Scientist: The target is the UPF0178 protein GLW04_07895 from Halobacillus, possibly one domain of it: MPNLHRTVWVDADSCPVQKEIEELSADCGVTARFIATVNHFSTEKSRGSWTFVDDGSQSVDLYILNAAARRDVVITQDLSLAVLLTSKGVYVMTPRGKLIKESDADHIMNQKFIRQQTMKQKRKWKGPSAFTDKHREEFRKTFQYLLSEYEGI
The starting binder is a 74-residue minibinder: SAREARQVREIRDFALMLASPNVEMPDADLRSYHERQRRRLAGNPEARRLLDESLRRLAQPGGRERLREYLRQQ

The two are predicted to dock like this:
């Protein structure tokens, strides 16, 4: 058995689905650990298991990249981190419910390039729409599916 | 001042967070945070003392309990 248990690592700087992660992870008996920079600490973060990092020492991205083992799950909006994690056999999904596959790397990098070109041309990049209840439901479905795929390990 | 009082509350809340059993901060990150905050708080001796004394207690055996006791007195 390569791991005794599964860990869900959460890039918690600006994560809109913390409650859903806590609930579903608990239901599935999976450890969820929230990782944030210390400047985002608040008393509302007293729930769950938290690790705080300092920018002068390391980034959240670096911590998660080093801590996540093959077959672990990472929740992040950072698509560059997602690409790196999938290459080491980590399962990655976004808070909006998108499962990131290793095959998505070229598309992800192309979208990053387009955004950069749009800003250079002084055109307004129309960012993603606001986070909705539909996104929250998609997250629940995808996360539940992903966790059930690992329960036999 | 109001600024200084806010800084003391900020450090107290941070220390209370570290006293929680479900929270951790790696040693290197804590040292980096400590150094940075001591510089930021140079004009606020009360906040710096609270920070220094909180982290000293946390580093001892049984540090979370020691930190909680110290914070109750503050």
């Amino acid at each position: 058995m390569p791991n005794l248990h599964r860990t869900v690592w959460v890039d918690a700087d600006s994560c809109p689905v913390q409650k859903e992660i806590e609930e579903l992870s608990a239901d599935c008996g999976v450890t969820a650990r929230f990782i944030a920079t210390v400047n985002h600490f608040s008393t509302e973060k007293s729930r769950g298991s938290w690790t705080f990092v300092d920018d002068g020492s390391q980034s959240v991205d670096l911590y998660i990249l080093n801590a996540a083992a093959r077959r672990d799950v990472v929740i992040t909006q950072d698509l560059s981190l997602a690409v790196l994690l999938t290459s080491k056999g980590v399962y990655v999904m976004t808070p909006r419910g998108k499962l990131i596959k290793e095959s998505d790397a070229d598309h992800i990098m192309n979208q990053k390039f387009i955004r950069q070109q749009t800003m250079k041309q002084k055109r307004k990049w129309k960012g993603p729409s606001a986070f909705t209840d539909k996104h929250r439901e998609e997250f629940r479905k995808t996360f539940q599916y992903l966790l059930s795929e690992y329960e036999g390990i | 001042s109001a600024r200084e009082a806010r800084q003391v509350r900020e450090i107290r809340d941070f220390a209370l967070m570290l006293a929680s059993p479900n929270v951790e901060m790696p040693d290197a990150d804590l040292r980096s945070y400590h150094e940075r905050q001591r510089r930021r708080l140079a004009g606020n001796p009360e906040a710096r003392r609270l920070l220094d004394e909180s982290l000293r207690r946390l580093a001892q055996p049984g540090g979370r309990e020691r930190l909680r006791e110290y914070l109750r007195q503050q």
Where does it sit?

Colleague: On a target strand, Ser49 to Val53, and the loops beside it. The binder's first helix lies over target Val38 and Phe41, its loop from Asn22 to Pro26 runs along the strand, and its second helix faces Asp54 to Gln58. Nothing here is measured: the structures and every effect on binding are computer predictions.

Scientist: Start with Asn22Met, in the loop. The Asn22 side chain hydrogen-bonds to the backbone of target Ser46 and Gly48, and its own backbone pairs with Trp50. Does the mutant gain or lose affinity against the starting design?

Colleague: It is predicted to lose affinity, by a wide margin, so the start remains the current lead. The model no longer settles on a way of binding. Probably methionine, which is nonpolar, can't replace asparagine's side-chain hydrogen bonds.

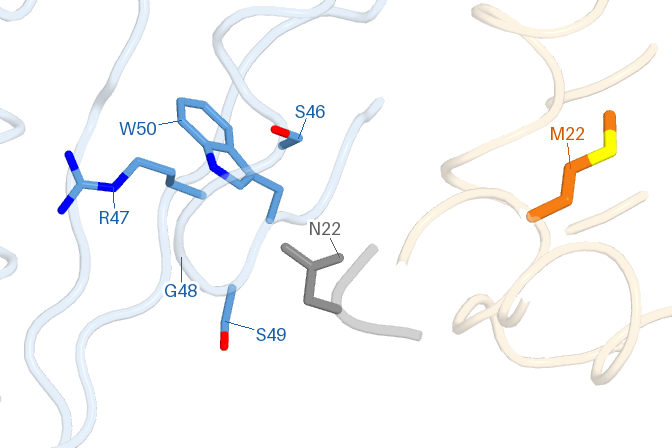
Asn22Met laid onto the earlier design's pose, with the old side chain gray, the new one orange and target residues, including Ser46, Gly48 and Trp50, blue. Throughout, dashed lines are the polar contacts of just the one model drawn; the text follows the consensus of the predictions, so the two can differ.

Scientist: Next, Ala28Leu/Ser32Asp, both on helix 2. Ala28 only grazes target Ser57, while Ser32 hydrogen-bonds to Asp54 and rests against it. In short, what is the expected effect on binding?

Colleague: Expected to diminish it, severely. The lead stays put, and no reliable complex emerges for the mutant. One likely problem is charge, since Asp32 would put a negative group beside the target's negative Asp54. The pair doesn't show how much Ala28Leu contributes.

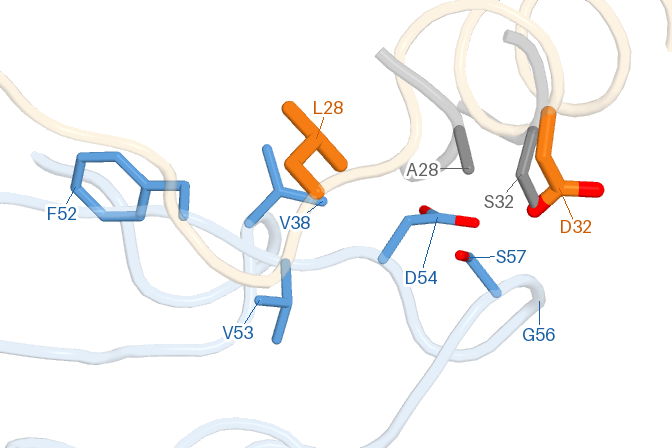
Ser32Asp and Ala28Leu laid onto the earlier design's pose, near target Asp54 and Ser57.

Scientist: Asp13Thr, on helix 1, where Asp13 lies against target Phe41. Would that be a gain or a loss?

Colleague: A loss, by prediction, and a large one. The lead is unchanged. The mutant's placement on the target is uncertain, and the contacts don't really explain why: one modest contact with Phe41 seems too little to account for so big a drop.

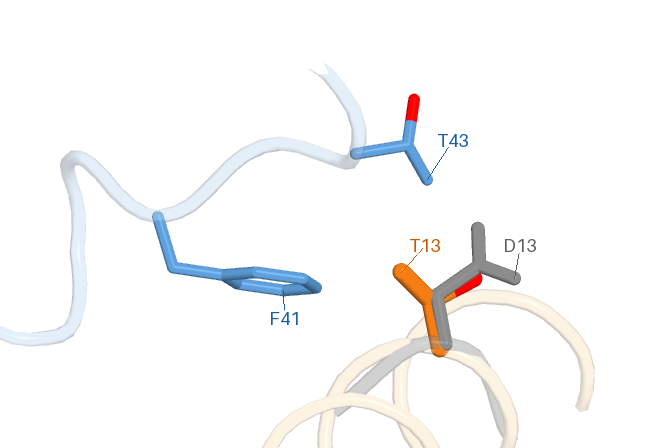
Asp13Thr laid onto the earlier design's pose, near target Phe41 and Thr43.

Scientist: Arg36Trp, on helix 2. Arg36 forms a salt bridge with target Asp54. Do you class binding as increased, decreased or unchanged?

Colleague: Decreased, strongly, according to the model. The lead keeps Arg36. With tryptophan there, the predicted complex loses its definition. The likely reason is charge: tryptophan is large and aromatic but has no positive charge to offer Asp54.

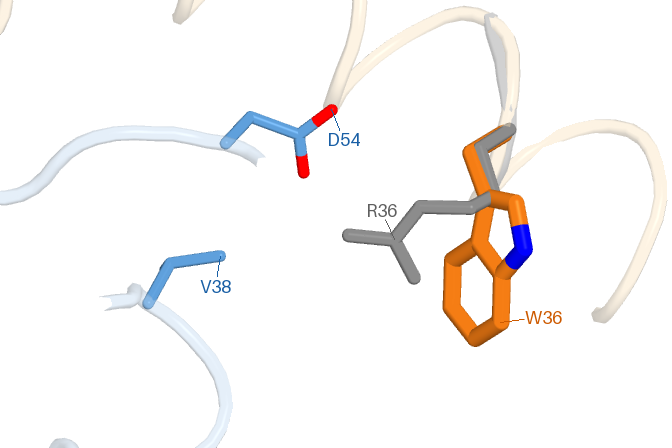
Arg36Trp laid onto the earlier design's pose, near target Val38 and Asp54.

Scientist: Back to the loop with Asn22Thr/Val23Gln. Asn22 makes the hydrogen bonds we covered, and Val23 sits against target Phe52. Does this mutant gain or lose affinity relative to the current lead?

Colleague: It loses a great deal of predicted affinity, and the lead stands. Again no trustworthy pose results. Threonine is polar but shorter than asparagine, and glutamine swaps a greasy contact with Phe52 for a polar one. Either could hurt, and the pair can't say which does.

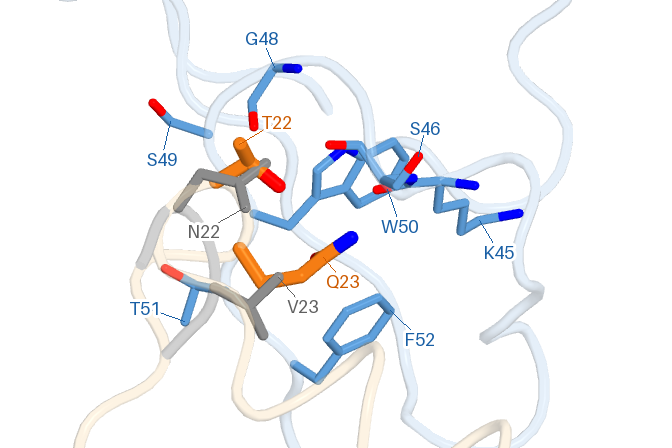
Val23Gln and Asn22Thr laid onto the earlier design's pose, near target Ser46, Gly48, Trp50 and Phe52.

Scientist: Glu10Asp/Pro26Met. Glu10, on helix 1, has only a marginal contact with target Phe41; Pro26, in the loop, packs against Thr51. What effect on binding is expected?

Colleague: A much weaker interaction is expected, so neither mutation is kept. The model can't place this mutant with confidence. Perhaps flexible methionine is a poor stand-in for rigid proline against Thr51, but Glu10Asp came along too, so that is only a possibility.

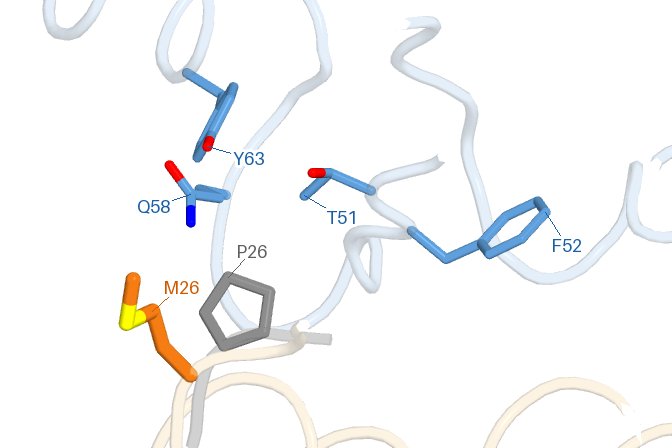
Pro26Met laid onto the earlier design's pose, near target Thr51, Phe52 and Gln58.

Scientist: Phe14Gln/Asp29Glu. Phe14, on helix 1, covers target Val38 and Phe41. Asp29, on helix 2, touches Val53, Ser57 and Gln58, and its side chain hydrogen-bonds to Ser57, Gln58 and the backbone of Asp54. Gain or loss?

Colleague: A loss, in the predictions, though not among the largest. The lead holds. Here the binder is modelled in a different place: Gln14 now touches target Ser80, Val83 and Leu84, and Glu29 touches Lys88. Losing Phe14's greasy, aromatic surface may loosen its hold on the original site, but the two mutations aren't separated.

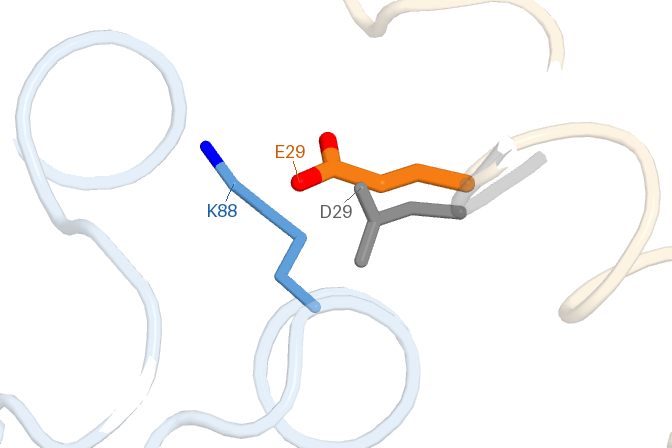
Asp29Glu with the old binder laid onto the new pose, near target Lys88.

Scientist: Glu24Ser/Tyr33Ala. In the loop, Glu24 has a salt bridge with the target's Arg33, backbone pairing with Trp50 and Phe52, and a hydrogen bond and packing to Thr51. The binder's Tyr33, on helix 2, packs on Val38 and Asp54. Increased, decreased or unchanged?

Colleague: Decreased, and heavily, by the model's estimate. The lead retains both residues. The mutant has no dependable binding pose. Alanine is far smaller than tyrosine and leaves little to cover Val38, which may be part of it; the share due to Glu24Ser is unknown.

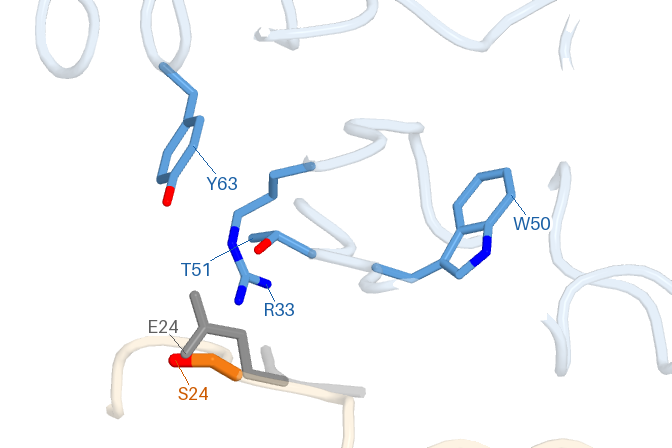
Glu24Ser laid onto the earlier design's pose, near target Arg33, Trp50 and Thr51.

Scientist: Asp13Tyr/Ser32Asp. Asp13 rests on target Phe41, and Ser32 hydrogen-bonds to Asp54. Does affinity go up or down against the current lead?

Colleague: Down, far down, in the predictions, and the lead is untouched. The modelled complex is again unsettled. Asp32 would bring the same likely clash of negative charges with Asp54 as before, but Asp13Tyr could matter as well.

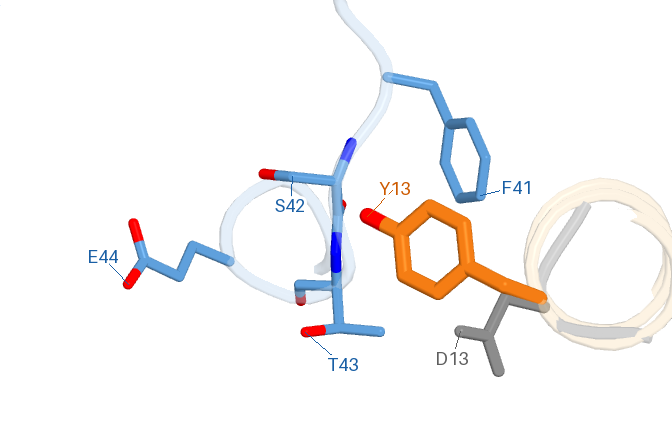
Asp13Tyr laid onto the earlier design's pose, near target Phe41, Thr43 and Glu44.

Scientist: Glu24Thr, alone. Glu24 has that salt bridge with target Arg33, the hydrogen bond and packing to Thr51, and the backbone pairing with Trp50 and Phe52. What is the expected effect?

Colleague: Expected to enhance binding, clearly. Glu24Thr becomes part of the current lead. The salt bridge and the side-chain contacts with Thr51 go, while the backbone pairing with Trp50 and Phe52 stays. The inference is that the pairing matters more here than glutamate's charge.

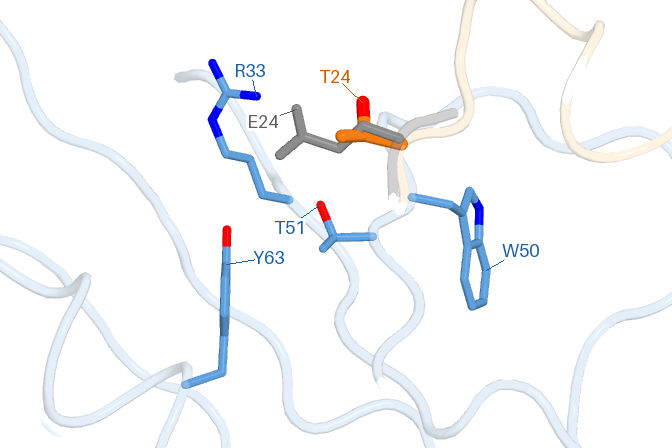
Glu24Thr in close-up, near target Arg33, Trp50 and Thr51.

Scientist: On that new lead, Asp13Thr/Tyr33Arg. Asp13 packs on target Phe41, and the binder's Tyr33 on Val38 and Asp54. A gain or a loss?

Colleague: A loss, predicted to be large, so the lead keeps Asp13 and Tyr33. Arg33 still covers Val38 and Asp54 and adds salt bridges to Asp54 and Asp55. Met17, Met25 and Pro26 each pick up a contact too. But Thr13 has no lasting contact, Phe14 leaves Phe41, and Asp29 leaves Ser57. The added charge pairs evidently don't compensate, and Asp13Thr was already predicted to be harmful alone in the starting design.

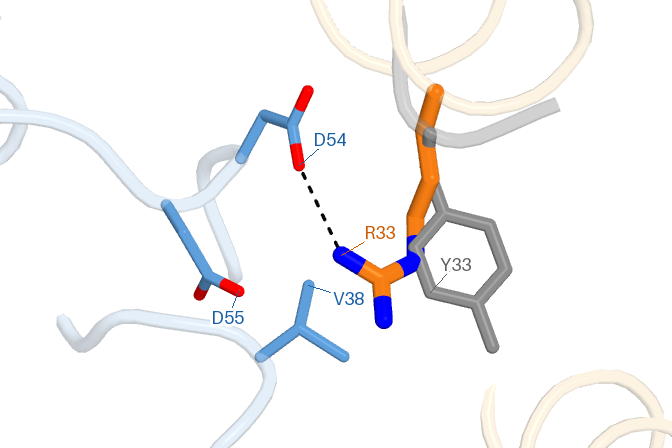
Tyr33Arg in close-up, near target Val38, Asp54 and Asp55.

Scientist: Met25Leu/Tyr33Phe. Met25, in the loop, packs on target Val38; Tyr33 packs on Val38 and Asp54. How do you classify this one?

Colleague: Decreased, again by a lot, as computed. Nothing is carried forward, and the model finds no convincing pose. Both replacements stay greasy, so the contacts don't give a clear reason. Phenylalanine does lack tyrosine's polar hydroxyl, which may count near Asp54.

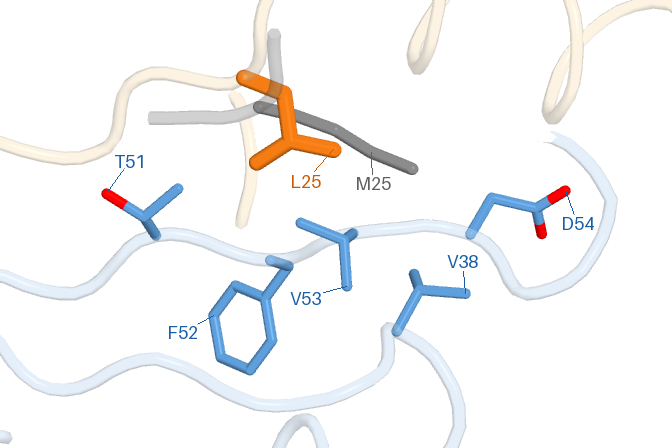
Met25Leu laid onto the earlier design's pose, near target Val38, Phe52 and Asp54.

Scientist: Ser20Glu/Leu30Lys. Ser20 is in the loop after helix 1 and Leu30 is on helix 2; neither has a lasting contact with the target. Does the mutant gain or lose affinity?

Colleague: It is predicted to gain affinity, plainly, and both mutations join Glu24Thr in the current lead. Yet neither new side chain holds onto the target, and Asp13 and Phe14 even give up their packing on Phe41. The contacts don't explain the gain, and the pair doesn't reveal which mutation brings it.

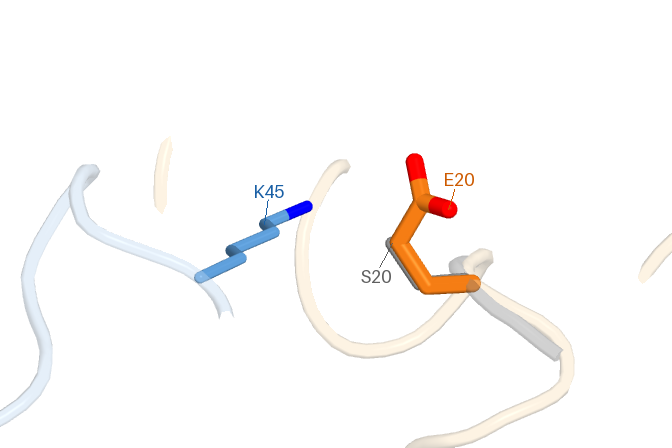
Ser20Glu in close-up, near target Lys45.

Scientist: Gln7Glu/Met17Val, both on helix 1. Gln7 has no steady contact; Met17 packs on target Phe41 and Phe52. What should I expect for binding?

Colleague: Expected to diminish it, by a moderate step, so the lead stays as it is. Val17 still touches both phenylalanines, and Asp13 regains Phe41. Valine is smaller than methionine, so it may cover them less fully, though Gln7Glu could also contribute.

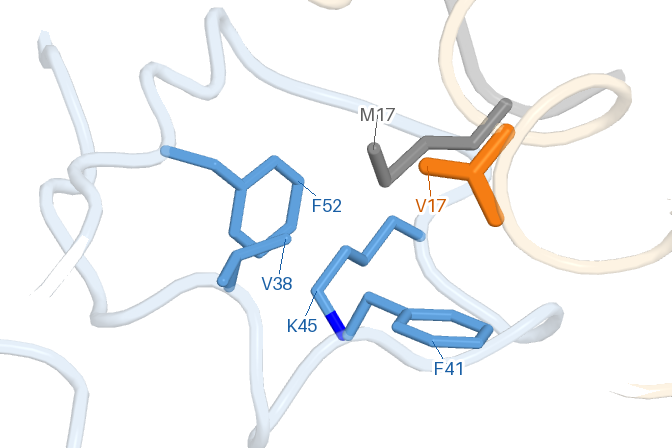
Met17Val in close-up, near target Val38, Phe41 and Phe52.

Scientist: Leu16Glu/Arg66Lys, on helices 1 and 4. Neither original residue has a steady contact with the target. Gain or loss?

Colleague: Neither one; predicted binding is about the same, and the lead goes on without them. The new residues don't reach the target either, which fits. Asp13 packs on Phe41 again, with no visible benefit.

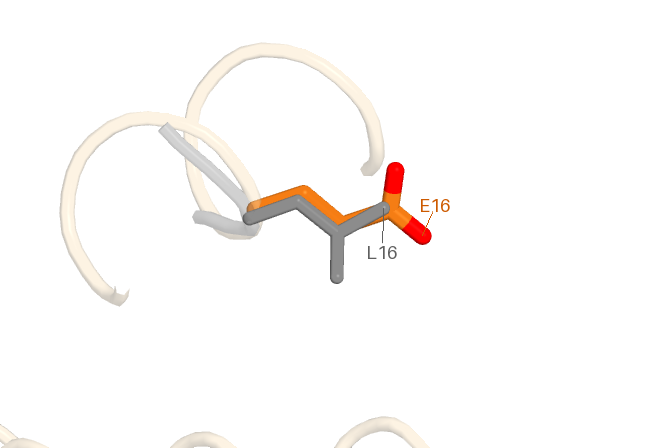
Leu16Glu in close-up, with no target residue close enough to be drawn.

Scientist: Ala28Ile/Asp29Glu, on helix 2. Ala28 grazes target Ser57. Asp29 touches Val53, Ser57 and Gln58, with side-chain hydrogen bonds to both of the latter and to the backbone of Asp54. Increased, decreased or unchanged?

Colleague: Decreased, by a clear amount, in the predictions, so the lead keeps Ala28 and Asp29. Glu29 holds Val53 and the backbone of Asp54 but loses Ser57 and Gln58. Ile28 makes no steady contact, Thr24 loses a hydrogen bond to Thr51, and Ser32 no longer packs on Ser57. Tyr33's backbone gains a hydrogen bond to Asp54. Glutamate has the same charge as aspartate but is longer, so size may be the trouble, if Ala28Ile isn't.

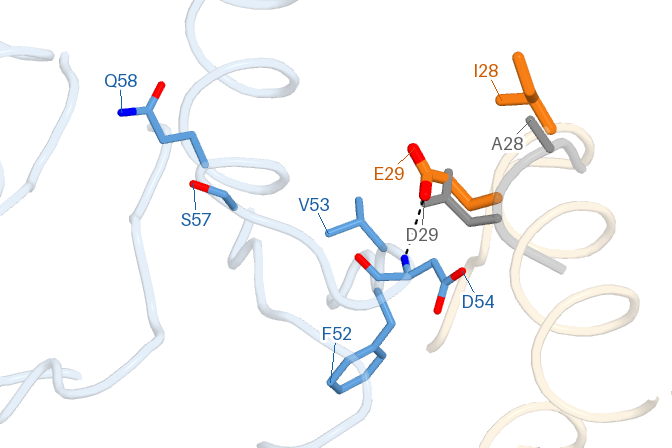
Asp29Glu and Ala28Ile in close-up, near target Val53, Asp54, Ser57 and Gln58.

Scientist: So which design comes out best?

Colleague: The current lead, which is the start plus Glu24Thr and Ser20Glu/Leu30Lys. It is predicted to bind far better than the start: SAREARQVREIRDFALMLAEPNVTMPDADKRSYHERQRRRLAGNPEARRLLDESLRRLAQPGGRERLREYLRQQ

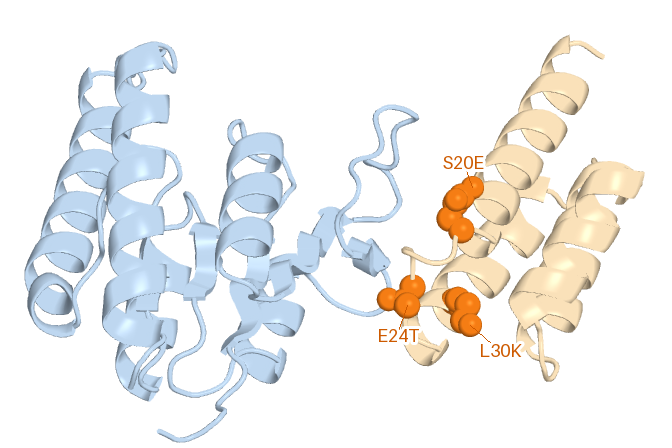
The whole final complex, target pale blue and binder pale orange, with the side chains that differ from the start as orange spheres.

Scientist: What does this target want from a binder, then?

Colleague: Along the strand, the predictions favor a loop whose backbone pairs with Trp50 and Phe52. They favor asparagine at 22 for its side-chain hydrogen bonds, and threonine over glutamate at 24. Greasy residues suit the neighbors: Phe14 and Met25 on Val38, Met17 on Phe41 and Phe52, Val23 on Phe52, and Pro26 on Thr51. Replacements at those five were tried only in pairs, so that advice is softer.

Around Asp54, they favor Arg36 for its positive charge, Ser32 as a small polar partner, and Tyr33, since alanine, arginine and phenylalanine all come with large losses. Asp29 suits the loop through Gln58, and glutamate does worse there twice. The evidence at 29, 32 and 33 also comes from paired mutations.

Avoid adding a negative charge at 32 or losing the positive one at 36. Leave Asp13 alone too, though its contacts don't say why. Away from the interface, charged residues at 20 and 30 help as a pair, for reasons the contacts leave open.